The site on this DUF7742 domain-containing protein from Yoonia maritima poses a problem of mixed chemistry. Largely apolar helical surface lies beside charged side chains and loops with exposed backbone, and a binder has to cover it while compensating for whatever polar groups it strips of water. Here a 63-residue minibinder meets it with two helices.

Target sequence: MRPVQLADLEVAVWVLLAVPVPARHQMVIQLYQEASIAEQYRKTTGKLHPLYGNGTLMSAAQKHAMMPRNAFCDPDYLRCMAILATELSVDRDR

Starting binder: MSRRLEDALREFGEAIEYYLYYYYYYNNDDDDDDDDDEELEAAQRRARSALERFLREYNRAIA

Backbone model:
Amino acid sequence: MRPVQLADLEVAVWVLLAVPVPARHQMVIQLYQEASIAEQYRKTTGKLHPLYGNGTLMSAAQKHAMMPRNAFCDPDYLRCMAILATELSVDRDR
Amino acid sequence: MSRRLEDALREFGEAIEYYLYYYYYYNNDDDDDDDDDEELEAAQRRARSALERFLREYNRAIA
């Protein structure tokens, strides 16, 4: 997937907030896979992926139902952000 | 995982725990609102800064 910006994570958190707590970890894995597929598709075809977007996490996340919330002050928001950050580091650990 | 990336993730996690501690502490305290707001705002800023640093280290690692 394309390099991850703070705005990408914020949109991804909105997707997680719309998903039941037990399913959030799997949704993170799914979002990262979708963004990675779209990036590879763009690298090989030069085109946007019709389902997963342009290879960014934000474009993949925007294909899902979202519950927008704009506050680092909310515990649930922060817990979702922690899941996202932790899973990024796991993919890099070899 | 690089040492810098590991450190950045740990600091983000610590910043979250610090924020959550004060979030629940101040919700159970009828004390001065100005001090409560300032401490929570500082904890929030710490968490955001730690996240931003984590992202910089992550993006450097995948470059």

All the structures and binding outcomes here are predicted, not measured. Each candidate is made from the best design so far, the baseline, and compared with it.

The first candidate is L51K, in helix 2, and it is predicted to be a strongly affinity-reducing change. The binder's Leu51 sits among the target's Leu6, Leu9, Phe72 and Met81, whereas the lysine variant cannot be placed on the target with any confidence. The likely cost is burying a charge in a hydrophobic pocket.

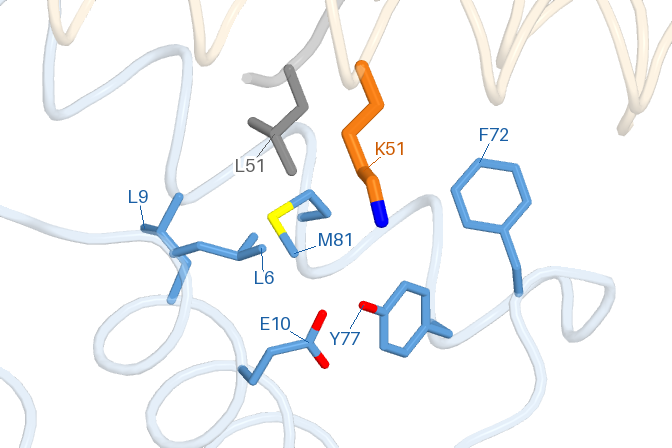
L51K, with the old side chain in gray, the new one in orange, and target Leu6, Leu9, Phe72 and Met81 among the residues in blue. Here and below, any dashes link polar atoms that lie close in one sampled model; only those that persist from model to model count as bonds in the text.

With R48A applied, also in helix 2, predicted binding is reduced. The binder's Arg48 forms a salt bridge to target Glu10 and lies against Phe72. Alanine keeps only the Phe72 contact, and binder Leu55 also loses touch with target Val4. Either loss could contribute, as could the smaller surface of a methyl group.

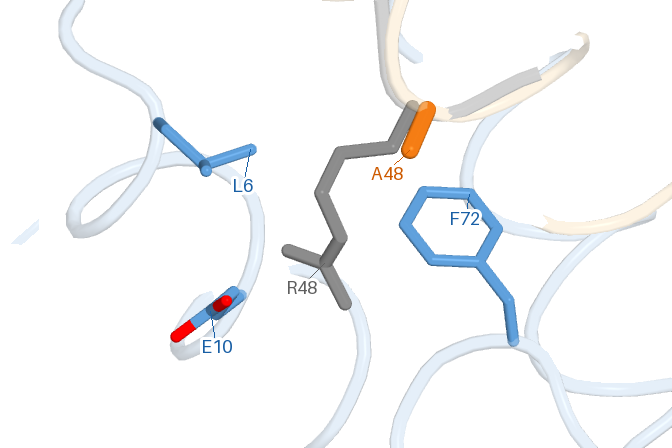
R48A beside target Leu6, Glu10 and Phe72.

Carrying F54L, the binder is essentially unchanged in modelled binding. Its Phe54, in helix 2, spans target Ala85, Leu88 and Ser89, while leucine reaches only Ala85. Binder Leu5 picks up target Ser89, which may compensate. The baseline keeps phenylalanine.

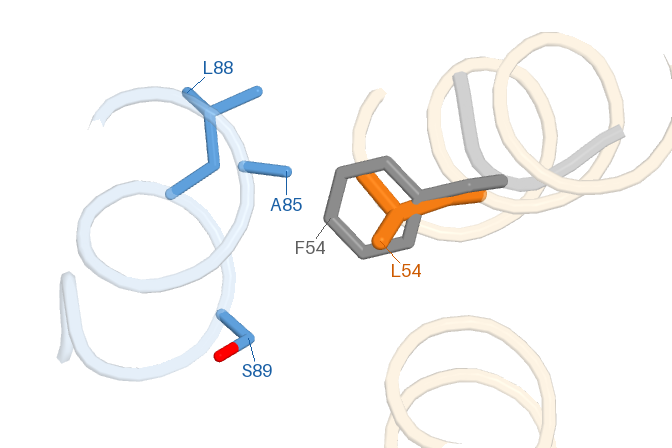
F54L with target Ala85, Leu88 and Ser89.

With N59I, the binder is expected to bind far less avidly. Its Asn59, near the end of helix 2, touches target Pro3 and hydrogen-bonds to the backbone of Val4. An isoleucine side chain cannot make that bond, which plausibly explains why no reliable complex emerges.

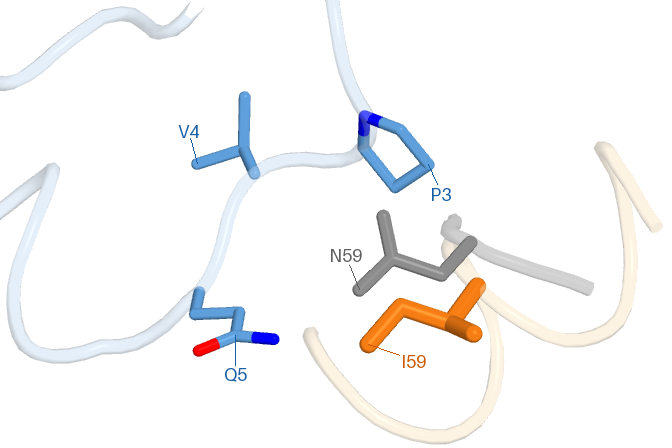
N59I near target Pro3, Val4 and Gln5.

The form combining M1T, L51H and I62V is computed to perform far worse than the baseline. Beforehand, the binder's Met1 contacts target Ser89 and Asp93, with a backbone hydrogen bond to the latter, and its Ile62 contacts target Pro3 and Arg92. Afterwards the binding mode is uncertain. A polar histidine in the pocket that Leu51 fills is my suspect, given L51K, but the three mutations are not separated.

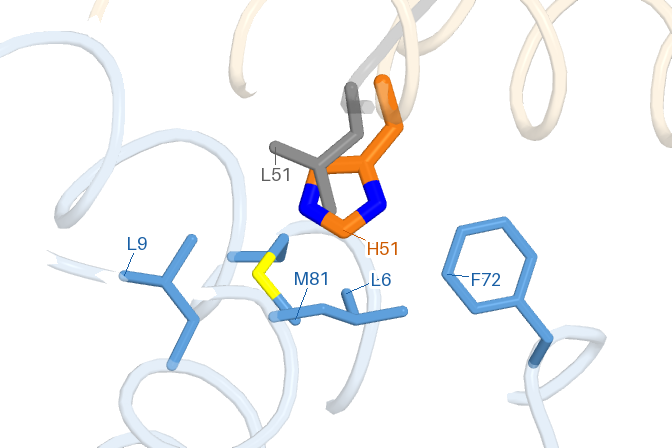
L51H amid target Leu6, Leu9, Phe72 and Met81.

Once Y19F is in the sequence, predicted affinity is higher. The binder's Tyr19, in helix 1, rests on target Cys73 and Leu78 and hydrogen-bonds to the Cys73 backbone. Phenylalanine keeps both ring contacts and gives up the bond. A hydroxyl must shed water to enter an interface, and perhaps this one does not repay the cost. Y19F joins the baseline.

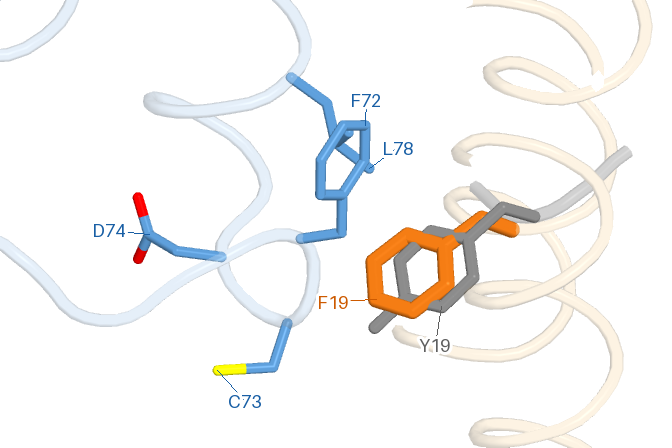
Y19F alongside target Phe72, Cys73, Asp74 and Leu78.

In the modelled complex, Q44G is an affinity-neutral change. In this baseline the binder's Gln44, in helix 2, only grazes target Phe72 and Cys73, and glycine still brushes Phe72, so there seems little to lose. The salt bridge from binder Arg48 to target Glu10 also disappears, which suggests that its loss alone does not explain R48A. Gln44 stays.

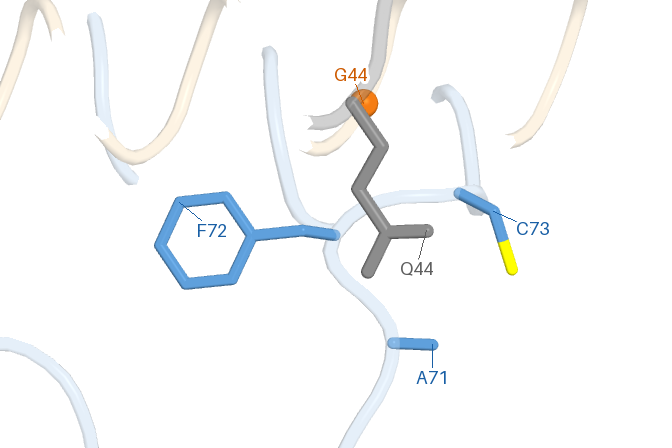
Q44G next to target Ala71, Phe72 and Cys73.

With F54W applied, binding is predicted to be enhanced. The binder's Phe54 now contacts target Ala85 and Leu88. Tryptophan keeps both, reaches target Leu9 and hydrogen-bonds to Ser89, although the Arg48 salt bridge again drops out. Indole offers a broader face and an NH donor, and since leucine is tolerated here, these look like a bonus more than a requirement. F54W is carried forward with Y19F.

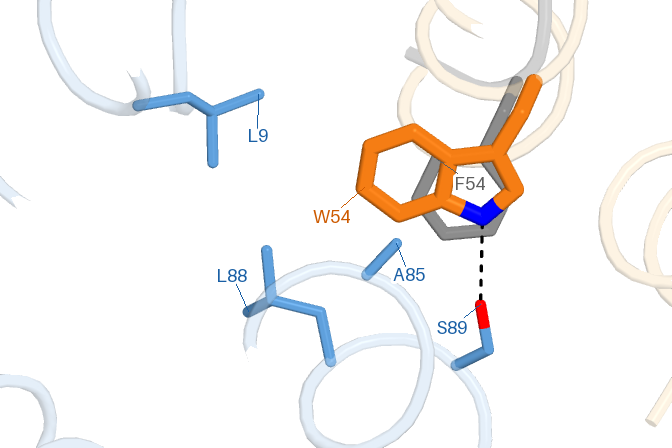
F54W with target Leu9, Ala85, Leu88 and Ser89.

Carrying F12M, R48H and Y58T, the binder is severely impaired in predicted binding. In the baseline, its Phe12 covers target Met81 and Ala85, its Arg48 lies on Phe72, and its Tyr58 meets Leu88. The variant has no dependable placement. Removing two large aromatic rings may cost too much packing, but no single mutation can be blamed.

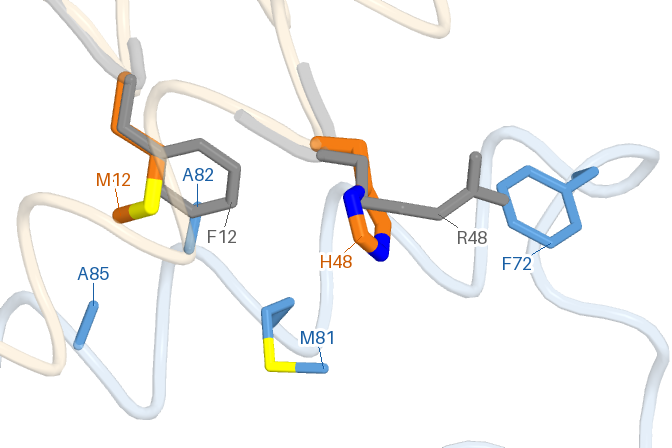
F12M and R48H with target Phe72, Met81, Ala82 and Ala85.

With L9Q, the prediction is that the binder holds the target much less avidly. Its own Leu9, in helix 1, lies against target Ala85 and Thr86, and with glutamine there is no convincing bound arrangement. The two side chains are similar in size, so the trouble is probably an amide where the surface suits hydrocarbon.

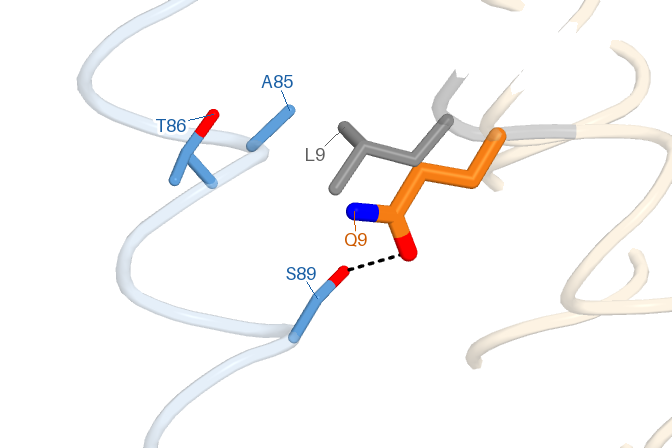
L9Q facing target Ala85, Thr86 and Ser89.

The form with L20Y, Y24H and L55N is expected to perform far worse than the baseline. At binder position 20, tyrosine keeps leucine's contacts with target Pro75 and Arg79, adds Leu78, and hydrogen-bonds to the backbone of Pro75, Tyr77 and Leu78. Binder His24, however, loses tyrosine's hold on Pro75. Binder Leu55 covers target Val4, Gln5, Leu6 and Leu9, while asparagine manages only Leu6 and a hydrogen bond to the Val4 backbone. Binder Ile62 regains target Arg92. Taken together, the new polar bonds apparently fail to replace the lost apolar packing.

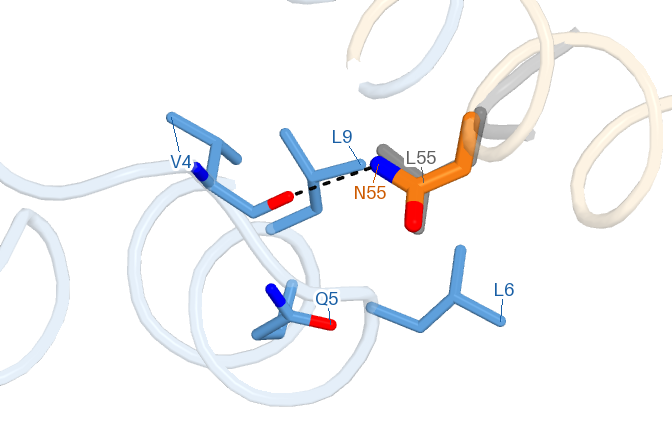
L55N beside target Val4, Gln5, Leu6 and Leu9.

Once M1I, F19Y and Y58D are in the sequence, computed affinity is much lower. The baseline has binder Met1 on target Ser89, Phe19 on target Cys73 and Leu78, and Tyr58 on target Leu88, but the new complex is too uncertain to read. F19Y undoes an earlier gain, and Y58D would set a carboxylate beside a leucine, so both may contribute.

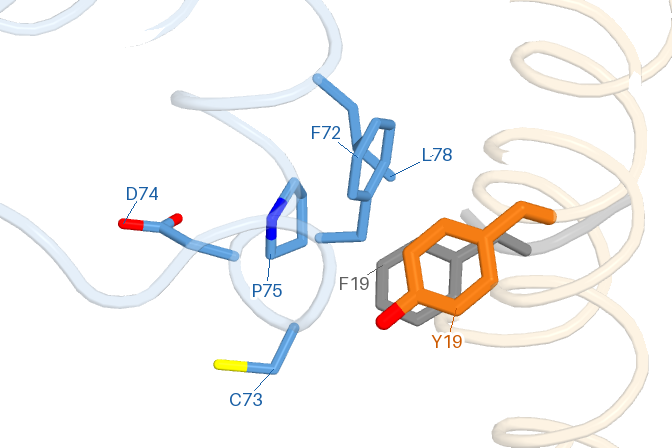
F19Y with target Phe72, Cys73, Asp74, Pro75 and Leu78.

F12Y is modelled as an affinity-reducing change. The binder's Phe12, in helix 1, lies over target Met81 and Ala85. Tyrosine hydrogen-bonds to the backbone of target Leu78 and keeps Met81, but exchanges Ala85 for Ala82, while binder Leu51 loses target Leu6. Satisfying the hydroxyl seems to draw the ring out of its seat and disturb nearby packing.

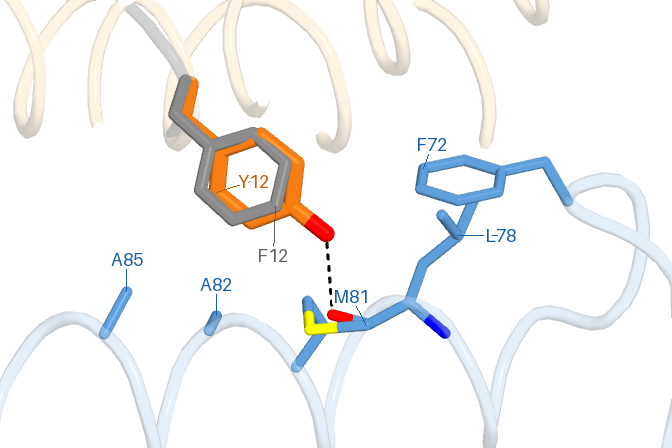
F12Y among target Phe72, Leu78, Met81, Ala82 and Ala85.

With M1Q applied, predicted binding is maintained. The binder's N-terminal Met1 touches target Ser89, whereas glutamine finds no lasting partner. Elsewhere, binder Asn59 and Ile62 gain contacts with target Val4 and Arg92, respectively. The terminus appears to matter little, and the mutation is not kept.

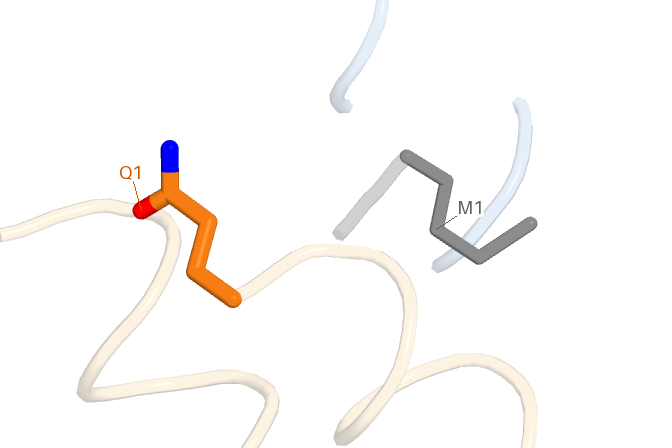
M1Q, with the old binder laid onto the new pose and no target residue near enough to draw.

Carrying I16V, the binder is improved in predicted binding. At this helix 1 position, isoleucine and valine both contact target Leu78 and Ala82, so the local contacts do not explain the gain. Binder Tyr58 picks up target Ser89 and binder Ile62 picks up target Arg92, so the smaller side chain may let the helices settle differently. I16V enters the baseline.

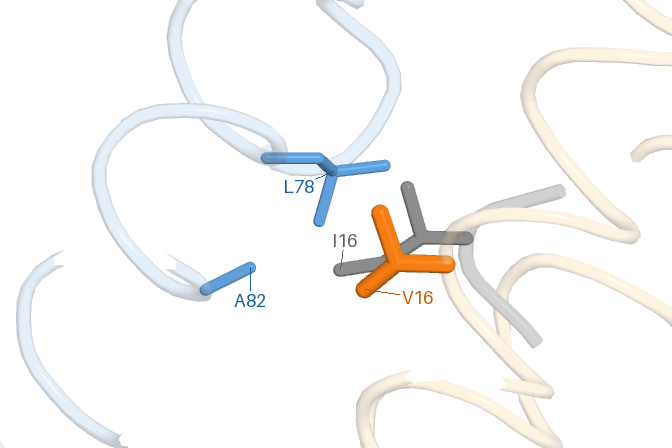
I16V against target Leu78 and Ala82.

With G13L, L55I and I62N, the binder is expected to bind more avidly. Its Gly13, in helix 1, has no stable contact, whereas leucine reaches target Ala82 and should also favor the helix. Binder Ile55 retains target Leu6 and Leu9 but releases Val4 and Gln5, and binder Asn62 leaves target Arg92 and only skims Arg94. Target Ser89 gains binder Leu5 and loses Tyr58, while target Pro3 gains binder Asn59. Leu13 is an appealing explanation, but the credit belongs to the set, and all three are kept.

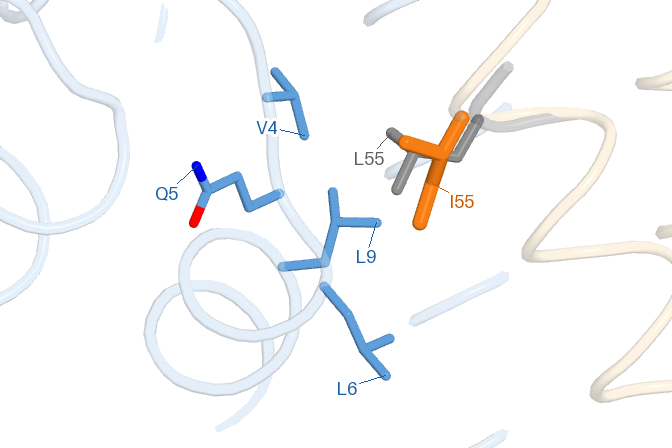
L55I beside target Val4, Gln5, Leu6 and Leu9.

That candidate is the best overall, carrying G13L, I16V, Y19F, F54W, L55I and I62N. It is predicted to bind far better than the starting design, and its interface is modelled with confidence.

Final binder: MSRRLEDALREFLEAVEYFLYYYYYYNNDDDDDDDDDEELEAAQRRARSALERWIREYNRANA

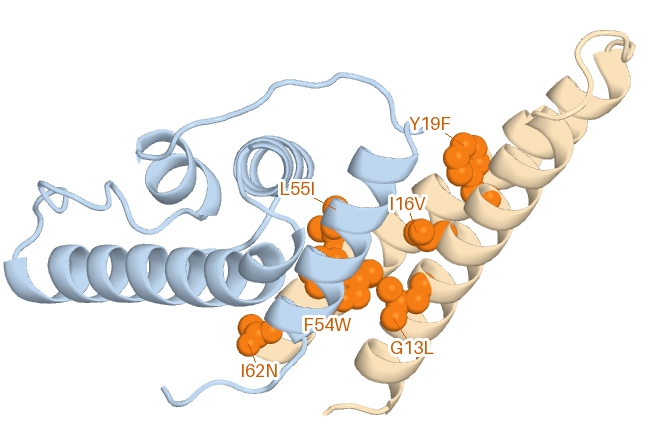
The whole final complex, with the target in pale blue, the binder in pale orange and the side chains that differ from the start as orange spheres.

What the predictions favor against this target is a continuous apolar face across both binder helices. On helix 1, that means Leu9 against target Ala85 and Thr86, phenylalanine in preference to tyrosine at 12 and 19, and the compact valine at 16, with Leu13 a plausible addition over target Ala82. Binder Leu20, Tyr23 and Tyr24 cover target Pro75. On helix 2, it means Leu51 in the pocket of target Leu9, Phe72 and Met81, tryptophan at 54, and probably an aliphatic residue at 55 and an aromatic one at 58, though those two are varied only alongside other mutations.

The favored polar groups are few and specific: binder Asn59 bonding to the backbone of target Val4, and the Trp54 indole bonding to target Ser89. Arginine is preferred to alanine at 48, although its salt bridge appears dispensable, and binder positions 1, 44 and 62 look more forgiving. The predictions argue against charged or polar side chains at 9 and 51, against a hydrocarbon in place of Asn59, and against giving up good packing to gain a hydrogen bond.